# Editing a minibinder against a DUF3022 protein

The target was a DUF3022 domain-containing protein from Burkholderiaceae.

Target sequence: MPRARRPPRAGSGRAMTLPTDLPQRLVEIEHLLSDCFASPSTTVLHVDDSSGRLTIQVSWVAARAASSLLEARCALNLVFEPNVLRRYGRLDAAARARVRERLAALARQTVDAARPVEGGEADACNATLPVTDALLDDALRGG

Starting binder sequence: MQIYEVKIDGDEVIVERDGNRITVDIDEDELIFRSMYPYPPELRDLIYAIFLLIRFLRRLRRRR

Modelled complex:
Amino acid sequence: MPRARRPPRAGSGRAMTLPTDLPQRLVEIEHLLSDCFASPSTTVLHVDDSSGRLTIQVSWVAARAASSLLEARCALNLVFEPNVLRRYGRLDAAARARVRERLAALARQTVDAARPVEGGEADACNATLPVTDALLDDALRGG
Amino acid sequence: MQIYEVKIDGDEVIVERDGNRITVDIDEDELIFRSMYPYPPELRDLIYAIFLLIRFLRRLRRRR
């Protein structure tokens, strides 16, 4: 009687074209954001929730009138769909560079388009940019 | 440039950079107090960035 054989599940990938260093790919995007919003106050954080979603936040003190230092701080939040960072990491270097160019343009556009405080919310300068498969598709088609 | 990894475990926020880590114990009242308190520039920027991130993540999940 033939036994059902399941291939062993390795904790590592199999295709050698897959990137082995997602932290390096993450740092590439973080450096891009830091350069887009360069200032003495610029801070980049990332958090990865248990569902596989990654959020990268860049924030800085904006030159504007504010009643507190927190209100003076602006932020852009990049919210990655699950596995989008991994897909980015599987791209070759030229494709990754094109994605980063698109991200930089969108990041600036998103912050520039952010609306002023509405209804007295304390975090008026706080923008969100979803980083989706569609965004990557668009960046790669525009080559 | 300062790049930090953030982990959130209940009301505890753990921030790590280059193998060094700090733990910030954040609750709702302490976050409000800290946002008004002057800090040294580097710590101030980190604390305020963490505050903005936590508020953003709470809005992302759900409200009452």
């Amino acid at each position: 009687m033939p036994r059902a054989r399941r291939p062993p599940r390795a904790g590592s990938g199999r295709a050698m074209t897959l990137p082995t260093d997602l932290p390096q790919r993450l740092v590439e995007i973080e450096h891009l954001l830091s350069d887009c919003f360069a200032s003495p106050s610029t801070t980049v954080l990332h958090v990865d929730d248990s569902s596989g979603r990654l959020t990268i936040q860049v924030s800085w003190v904006a030159a504007r009138a504010a009643s507190s230092l927190l209100e003076a701080r602006c932020a852009l939040n990049l919210v990655f769909e699950p596995n989008v960072l991994r897909r980015y990491g599987r791209l070759d270097a030229a494709a990754r560079a094109r994605v980063r160019e698109r991200l930089a343009a969108l990041a600036r556009q998103t912050v520039d388009a952010a609306r002023p405080v509405e209804g007295g919310e304390a975090d008026a300068c706080n923008a969100t940019l979803p980083v989706t498969d569609a965004l990557l598709d668009d960046a790669l088609r525009g080559g | 440039m300062q790049i930090y990894e953030v982990k959130i475990d209940g009301d505890e926020v753990i921030v790590e950079r280059d193998g060094n880590r700090i733990t910030v114990d954040i609750d709702e009242d302490e976050l409000i107090f800290r946002s008004m308190y002057p800090y040294p520039p580097e710590l101030r920027d980190l604390i305020y960035a963490i505050f903005l991130l936590i508020r953003f993540l709470r809005r992302l999940r759900r409200r009452r």

All structures and binding outcomes here were computed predictions, and none was measured in an experiment.

Design 1. D45E/R59K changed two residues in the binder's second helix, Asp45 and Arg59, which formed salt bridges with target Arg73 and Asp123, respectively. The variant was predicted to bind worse, so the starting design remained the incumbent. Glu45 kept its bridge, but Lys59 found no steady partner, suggesting that positive charge alone could not replace arginine.

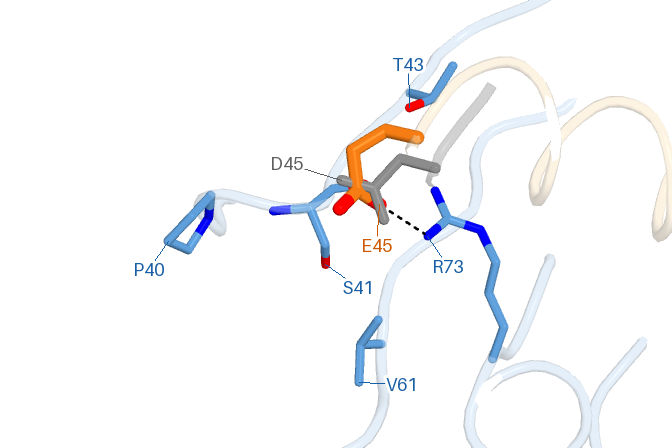
D45E near target Ser41 and Arg73, with the old side chain gray, the new one orange and target residues blue. The close-ups each come from a single predicted structure, whose polar contacts are dashed; some don't hold up in repeat predictions, and the text doesn't count them.

Design 2. E5K/L52W replaced Glu5, which lay against target His46 from the binder's first strand, and helix residue Leu52, which touched target Leu70 and Arg73. Following these edits, the modelled complex was far less stable than the incumbent's. No reliable binding arrangement emerged, so the effects of charge reversal and added bulk could not be separated.

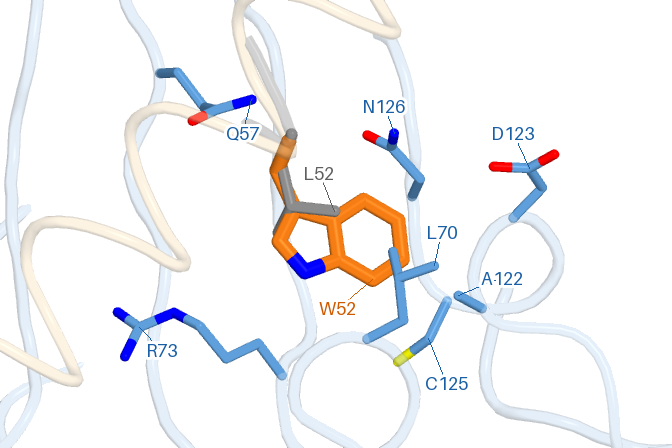
L52W near target Leu70, Arg73 and Asn126.

Design 3. I3V/D45S shortened Ile3, which touched target Glu30, His31 and Val44, and Asp45, which met target Ser41 and Arg73. The variant was predicted to engage the target less strongly than the incumbent did. Val3 no longer reached His31, and neutral Ser45 only grazed Arg73. Either the reduced packing or the missing salt bridge could have been responsible.

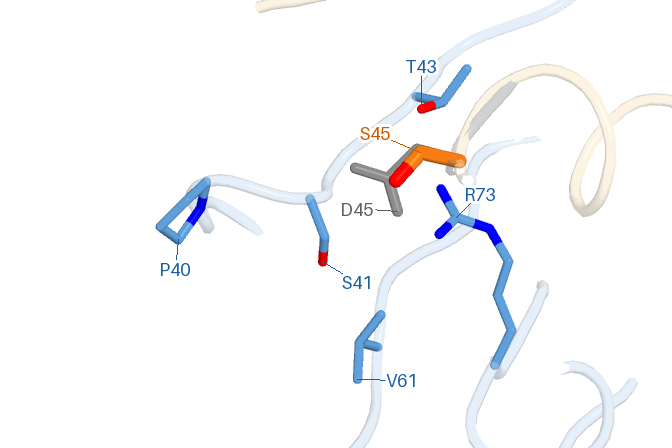
D45S beside target Ser41, Thr43 and Arg73.

Design 4. M1Q/F56L changed Met1, which brushed target Ser34, and helix residue Phe56, which covered target strand residues Thr55, Asn77, Val79 and Thr128. Of the two designs, the better predicted binder was the incumbent, by far. Gln1 gained hydrogen bonds to Ser34, but Leu56 reached only Asn77. Losing the broad aromatic ring probably outweighed the gain at the chain's end.

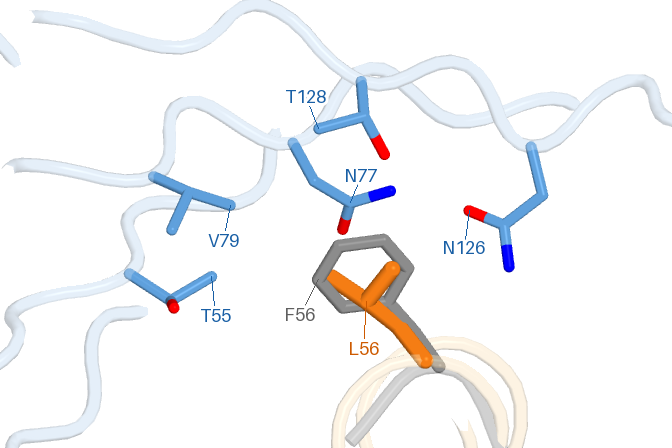
F56L against target Thr55, Asn77, Val79 and Thr128.

Design 5. I3Q/I50F replaced Ile3, which rested on target Glu30, His31 and Val44, and helix residue Ile50, which skimmed target Leu45. The pair was predicted to be detrimental to binding. Phe50 settled against Leu45, but Gln3 lost steady contact, and its neighbours lost backbone hydrogen bonds to target Val44 and His46. Frayed pairing between binder and target strands was a likely cause.

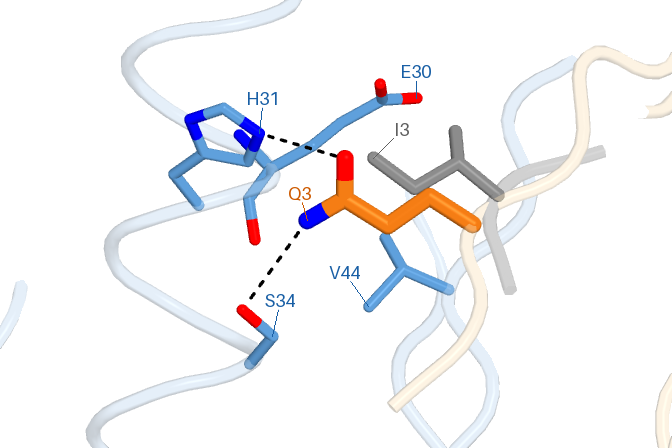
I3Q near target Glu30, His31 and Val44.

Design 6. Y48W/F51I altered two helix aromatics: Tyr48 lay against target Leu69 and Leu70, while Phe51 just reached Leu70. With these edits, the modelled binder appeared to hold about as tightly, and the incumbent stayed. Trp48 leaned on target Arg73, and Ile51 had no steady contact. Binder Arg59 also lost its bridge to target Asp123, so neither that bridge nor the original aromatic contacts seemed essential.

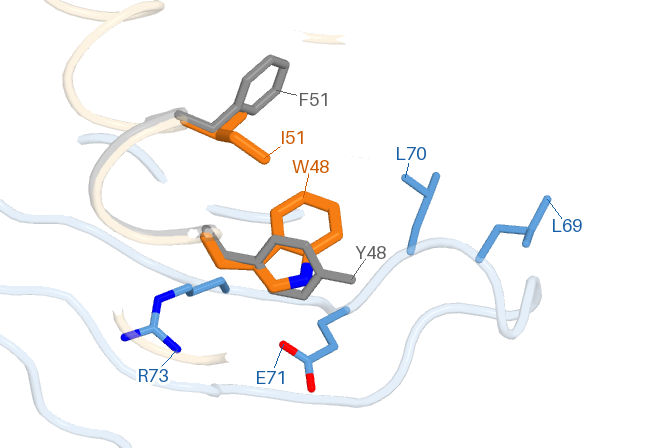
Y48W/F51I near target Leu69, Leu70 and Arg73.

Design 7. E5N/D45G removed two acids, Glu5 beside target His46 and Asp45 beside target Ser41 and Arg73. This variant came out worse in predicted binding. Asn5 hydrogen-bonded to His46, but Gly45 could form no salt bridge, and binder Ala49 lost touch with target Leu45. The new bond apparently did not cover those losses.

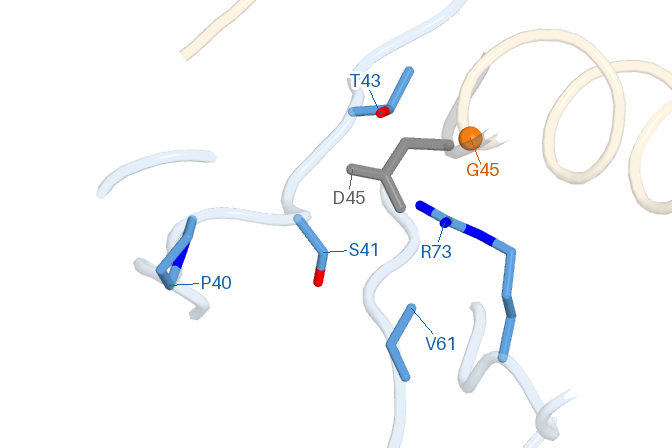
D45G near target Ser41, Thr43 and Arg73.

Design 8. D45W/L57Y put large aromatics in place of Asp45, the partner of target Arg73, and helix residue Leu57, which touched target Val47. Following the edits, the computed complex was far less stable. The binder could not be placed with confidence, so crowding and the loss of the acid remained only possible explanations.

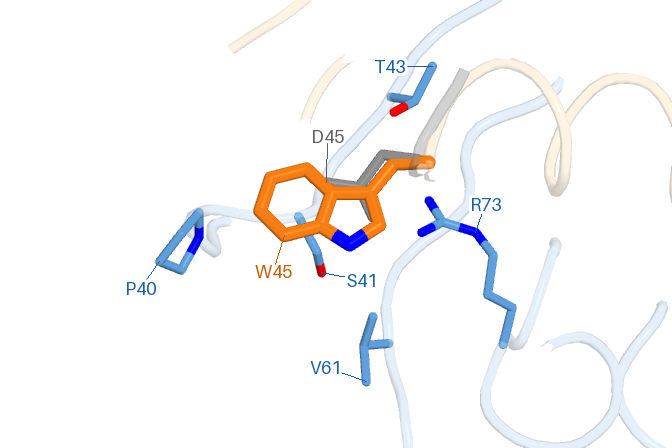
D45W among target Ser41, Val61 and Arg73.

Design 9. D45A/F51H changed Asp45, bridged to target Arg73, and Phe51, at the fringe of target Leu70. The variant was predicted to engage the target far less strongly than the incumbent did. There was no dependable structure to explain why. Serine and glycine at position 45 had accompanied smaller setbacks, so the missing charge was probably not the whole story.

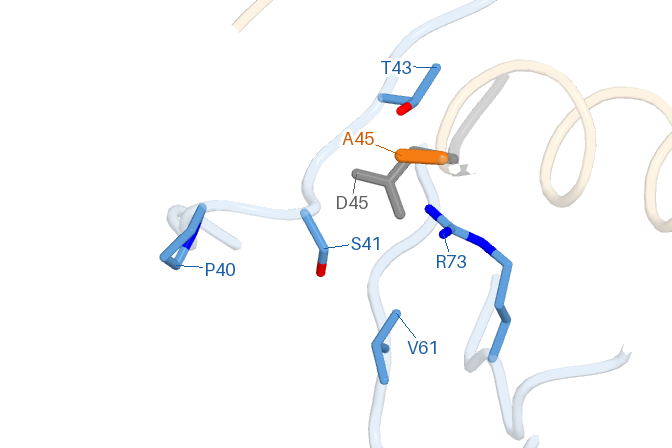
D45A beside target Ser41, Thr43 and Arg73.

Design 10. L57V/R59A trimmed Leu57, which sat on target Val47, and Arg59, which paired with target Asp123. Between incumbent and variant, the better predicted binder was the incumbent. Val57 scarcely reached Val47, and Ala59 held no steady contact. Shorter side chains plausibly left this end of the helix less well anchored.

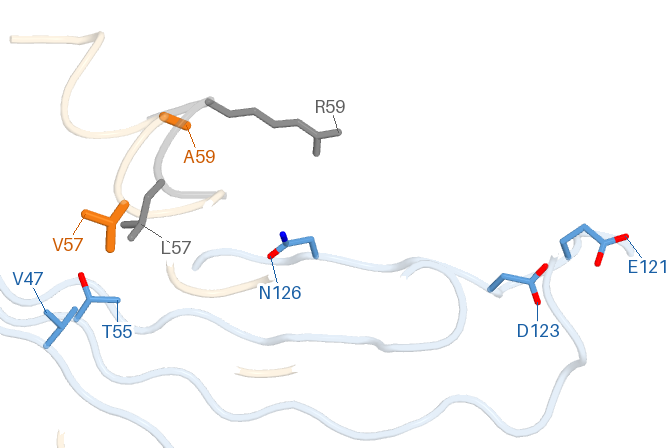
L57V/R59A near target Val47, Asp123 and Asn126.

Design 11. I8V/D45E changed first-strand residue Ile8, which had no steady target contact, and Asp45, which met target Ser41 and Arg73. The pair was predicted to benefit binding, and the variant became the incumbent. Glu45 kept both partners. Val8 touched target Asp49 and made backbone hydrogen bonds with target Asp48 and Ser50, while the backbone of binder Val6 also bonded to Asp48. Since D45E had been part of a weaker variant in design 1, the longer strand pairing was the likelier explanation, although I8V was never tested alone.

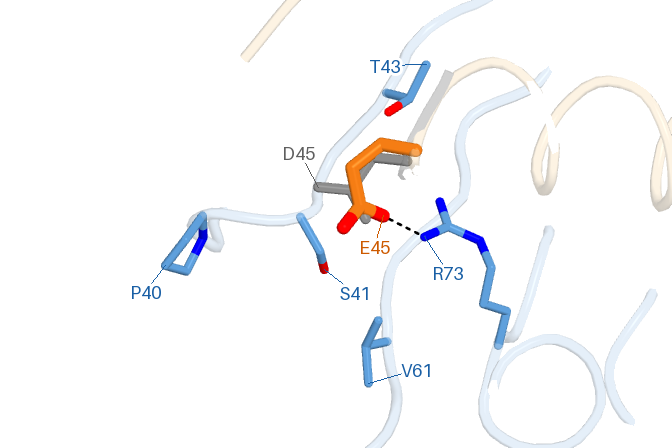
D45E beside target Ser41, Thr43 and Arg73.

Design 12. E5T/E45S replaced Glu5, now close to the like charge of target Asp48, and Glu45, bridged to target Arg73. With these edits, the modelled binder appeared to hold far less tightly than the new incumbent. Thr5 had no steady contact, Ser45 only brushed the target, and the binder shifted, pulling its Gln2 and Ile3 off target Val44. That disruption apparently outweighed any relief from repulsion.

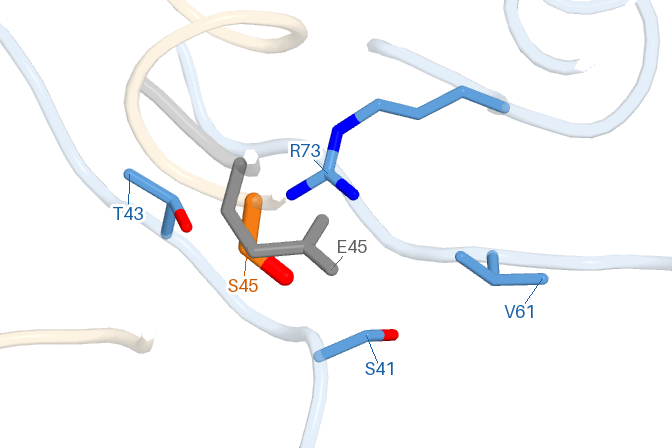
E45S near target Ser41, Thr43 and Arg73.

Design 13. Y48R/L53F changed Tyr48, on target Leu69 and Leu70, and helix residue Leu53, on target Leu45 and Val47. Here the prediction was worse binding. Arg48 hardly met the similarly charged target Arg73. Phe53 added contacts with target His46, Thr55 and Gln57, but the binder shifted and lost its backbone bonds to target Asp48. The larger ring may have gained packing at the expense of strand pairing.

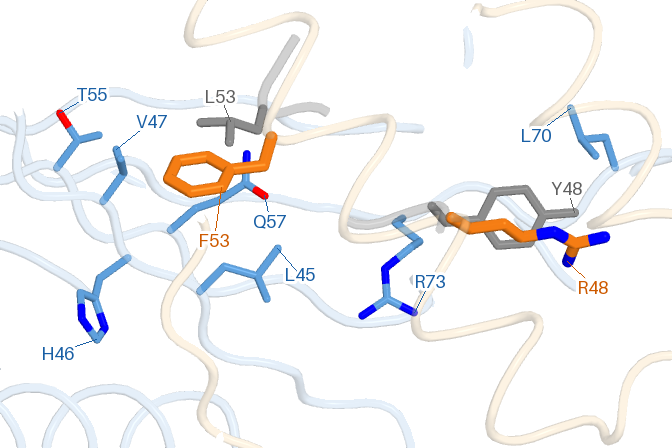
Y48R/L53F near target Leu45, Val47, Gln57 and Arg73.

Design 14. E5N/E45G replaced Glu5, near target Asp48, and Glu45, which met target Ser41 and Arg73. Following the edits, the modelled complex was about equally stable, and the incumbent was kept. Asn5 hydrogen-bonded to target His46, while Gly45 gave up the salt bridge. The same residues had fared worse in design 7. Perhaps the extended strand pairing now made the bridge less necessary, or made removing Glu5's charge more useful.

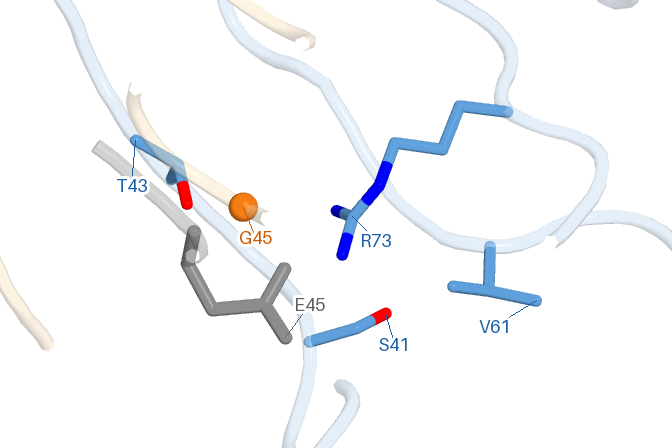
E45G beside target Thr43 and Arg73.

Design 15. L52D/L60E put acids in place of two helix leucines. Leu52 touched target Leu70, Arg73 and Ala75 and had a backbone hydrogen bond with target Asn126, whereas Leu60 had no steady partner. The variant was predicted to engage the target more strongly than the incumbent did, and replaced it. Asp52 formed a salt bridge with Arg73 while keeping Ala75 and Asn126, Glu60 just reached target Arg53, and binder Arg59 gained a hydrogen bond to Asn126. Better charge matching probably more than repaid the binder's lost packing against target Leu69 and Leu70.

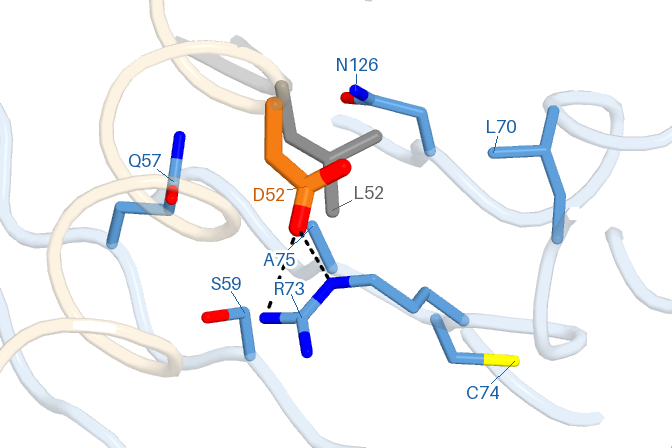
L52D among target Leu70, Arg73, Ala75 and Asn126.

Design 16. Y48W/F56L changed Tyr48, now resting on target Arg73, and Phe56, over target Asn77, Val79 and Thr128. Of the two designs, the incumbent was much the better predicted binder. The variant gave no trustworthy arrangement to inspect. Suspicion fell on F56L, which was shared with the large setback in design 4, whereas Y48W had been part of a neutral pair.

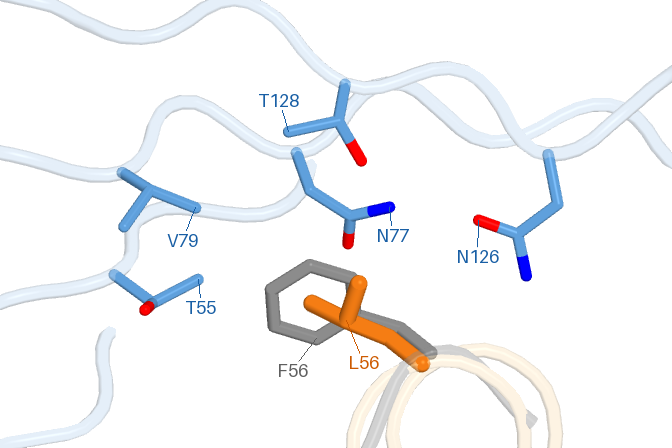
F56L near target Asn77, Val79 and Thr128.

Design 17. N20V/I50A replaced Asn20, a third-strand residue without steady target contact, and Ile50, which only grazed target Leu45. The pair was predicted to be highly detrimental to binding. No convincing placement emerged, and the sparse original contacts did not explain the result. The edits might have disturbed the binder's own fold.

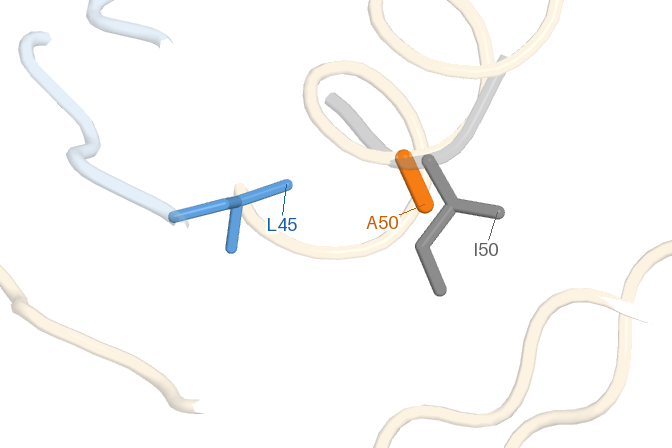
I50A beside target Leu45.

Design 18. V6I/L53M altered Val6 and Leu53, which both pressed on target Leu45 and Val47. Val6 also shared backbone bonds with target His46 and Asp48. With these edits, the modelled binder appeared to hold far less tightly. Its position was too uncertain for contacts to be read, but this meeting point of strand and helix may have had little room for even conservative changes in shape.

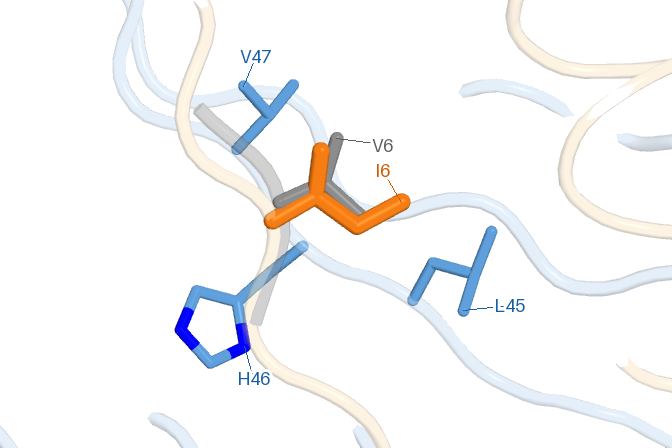
V6I against target Leu45, His46 and Val47.

Design 19. I3T/Y48D changed Ile3, which touched target Glu30 and Val44, and Tyr48, which lay on target Arg73. This variant was predicted to bind better and became the incumbent. Thr3 kept the Val44 contact, and binder Met1 joined it there. The binder's new Asp48 formed a salt bridge with Arg73, while its Glu45 lost one. Position 48 may have offered an acid a better approach to that arginine, though neither edit was isolated.

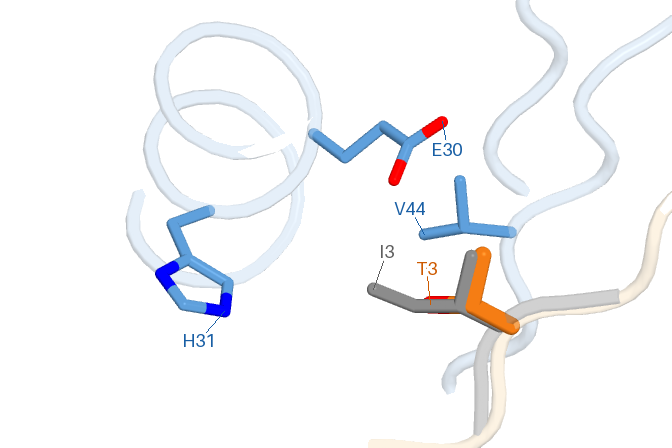
I3T near target Glu30, His31 and Val44.

Design 19 was the best overall, with far better predicted binding than the start and a confidently modelled interface. It carried I3T/I8V/D45E/Y48D/L52D/L60E.

Final binder sequence: MQTYEVKVDGDEVIVERDGNRITVDIDEDELIFRSMYPYPPELRELIDAIFDLIRFLRRERRRR

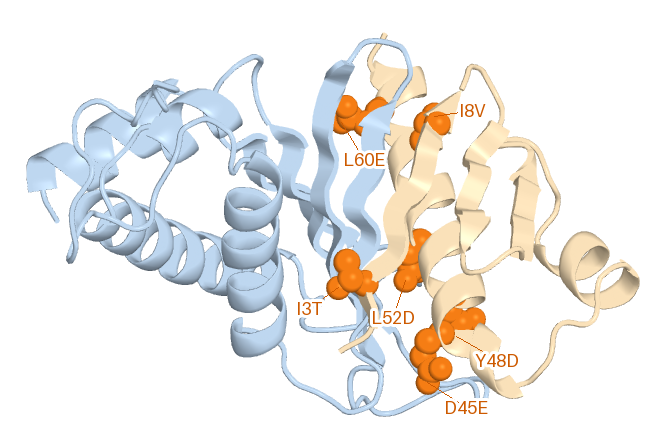
The whole final complex, with the target pale blue, the binder pale orange and side chains that differ from the start as orange spheres.

The predictions favored a binder whose first strand paired along target Val44 to Ser50, using the backbones of its Gln2, Tyr4, Val6 and Val8. Valine suited position 8, and a beta-branched isoleucine or threonine served at position 3. Binder Tyr4, Val6, Ala49 and Leu53 supplied closely fitted, largely hydrophobic packing over target Thr43, Leu45 and Val47, while the aromatic ring of binder Phe56 covered target Asn77, Val79 and Thr128.

Around that core, the predictions favored acids facing the target's arginines. In the final model, binder Asp48 and Asp52 bridged to target Arg73, and binder Glu60 to target Arg53. Binder Arg44 paired with target Glu71, and binder Arg59 hydrogen-bonded to target Asn126 and Thr128. Packing against target Leu69 and Leu70 appeared dispensable.

Because edits always came in pairs, the warnings remained inferences. The predictions argued against shrinking binder Phe56, replacing Arg59, or reshaping Val6, Ile50, Leu53 or Leu57. Leaving target Arg73 without an acidic partner usually, though not always, accompanied weaker predicted binding, and added side-chain contacts did not rescue designs that lost strand pairing.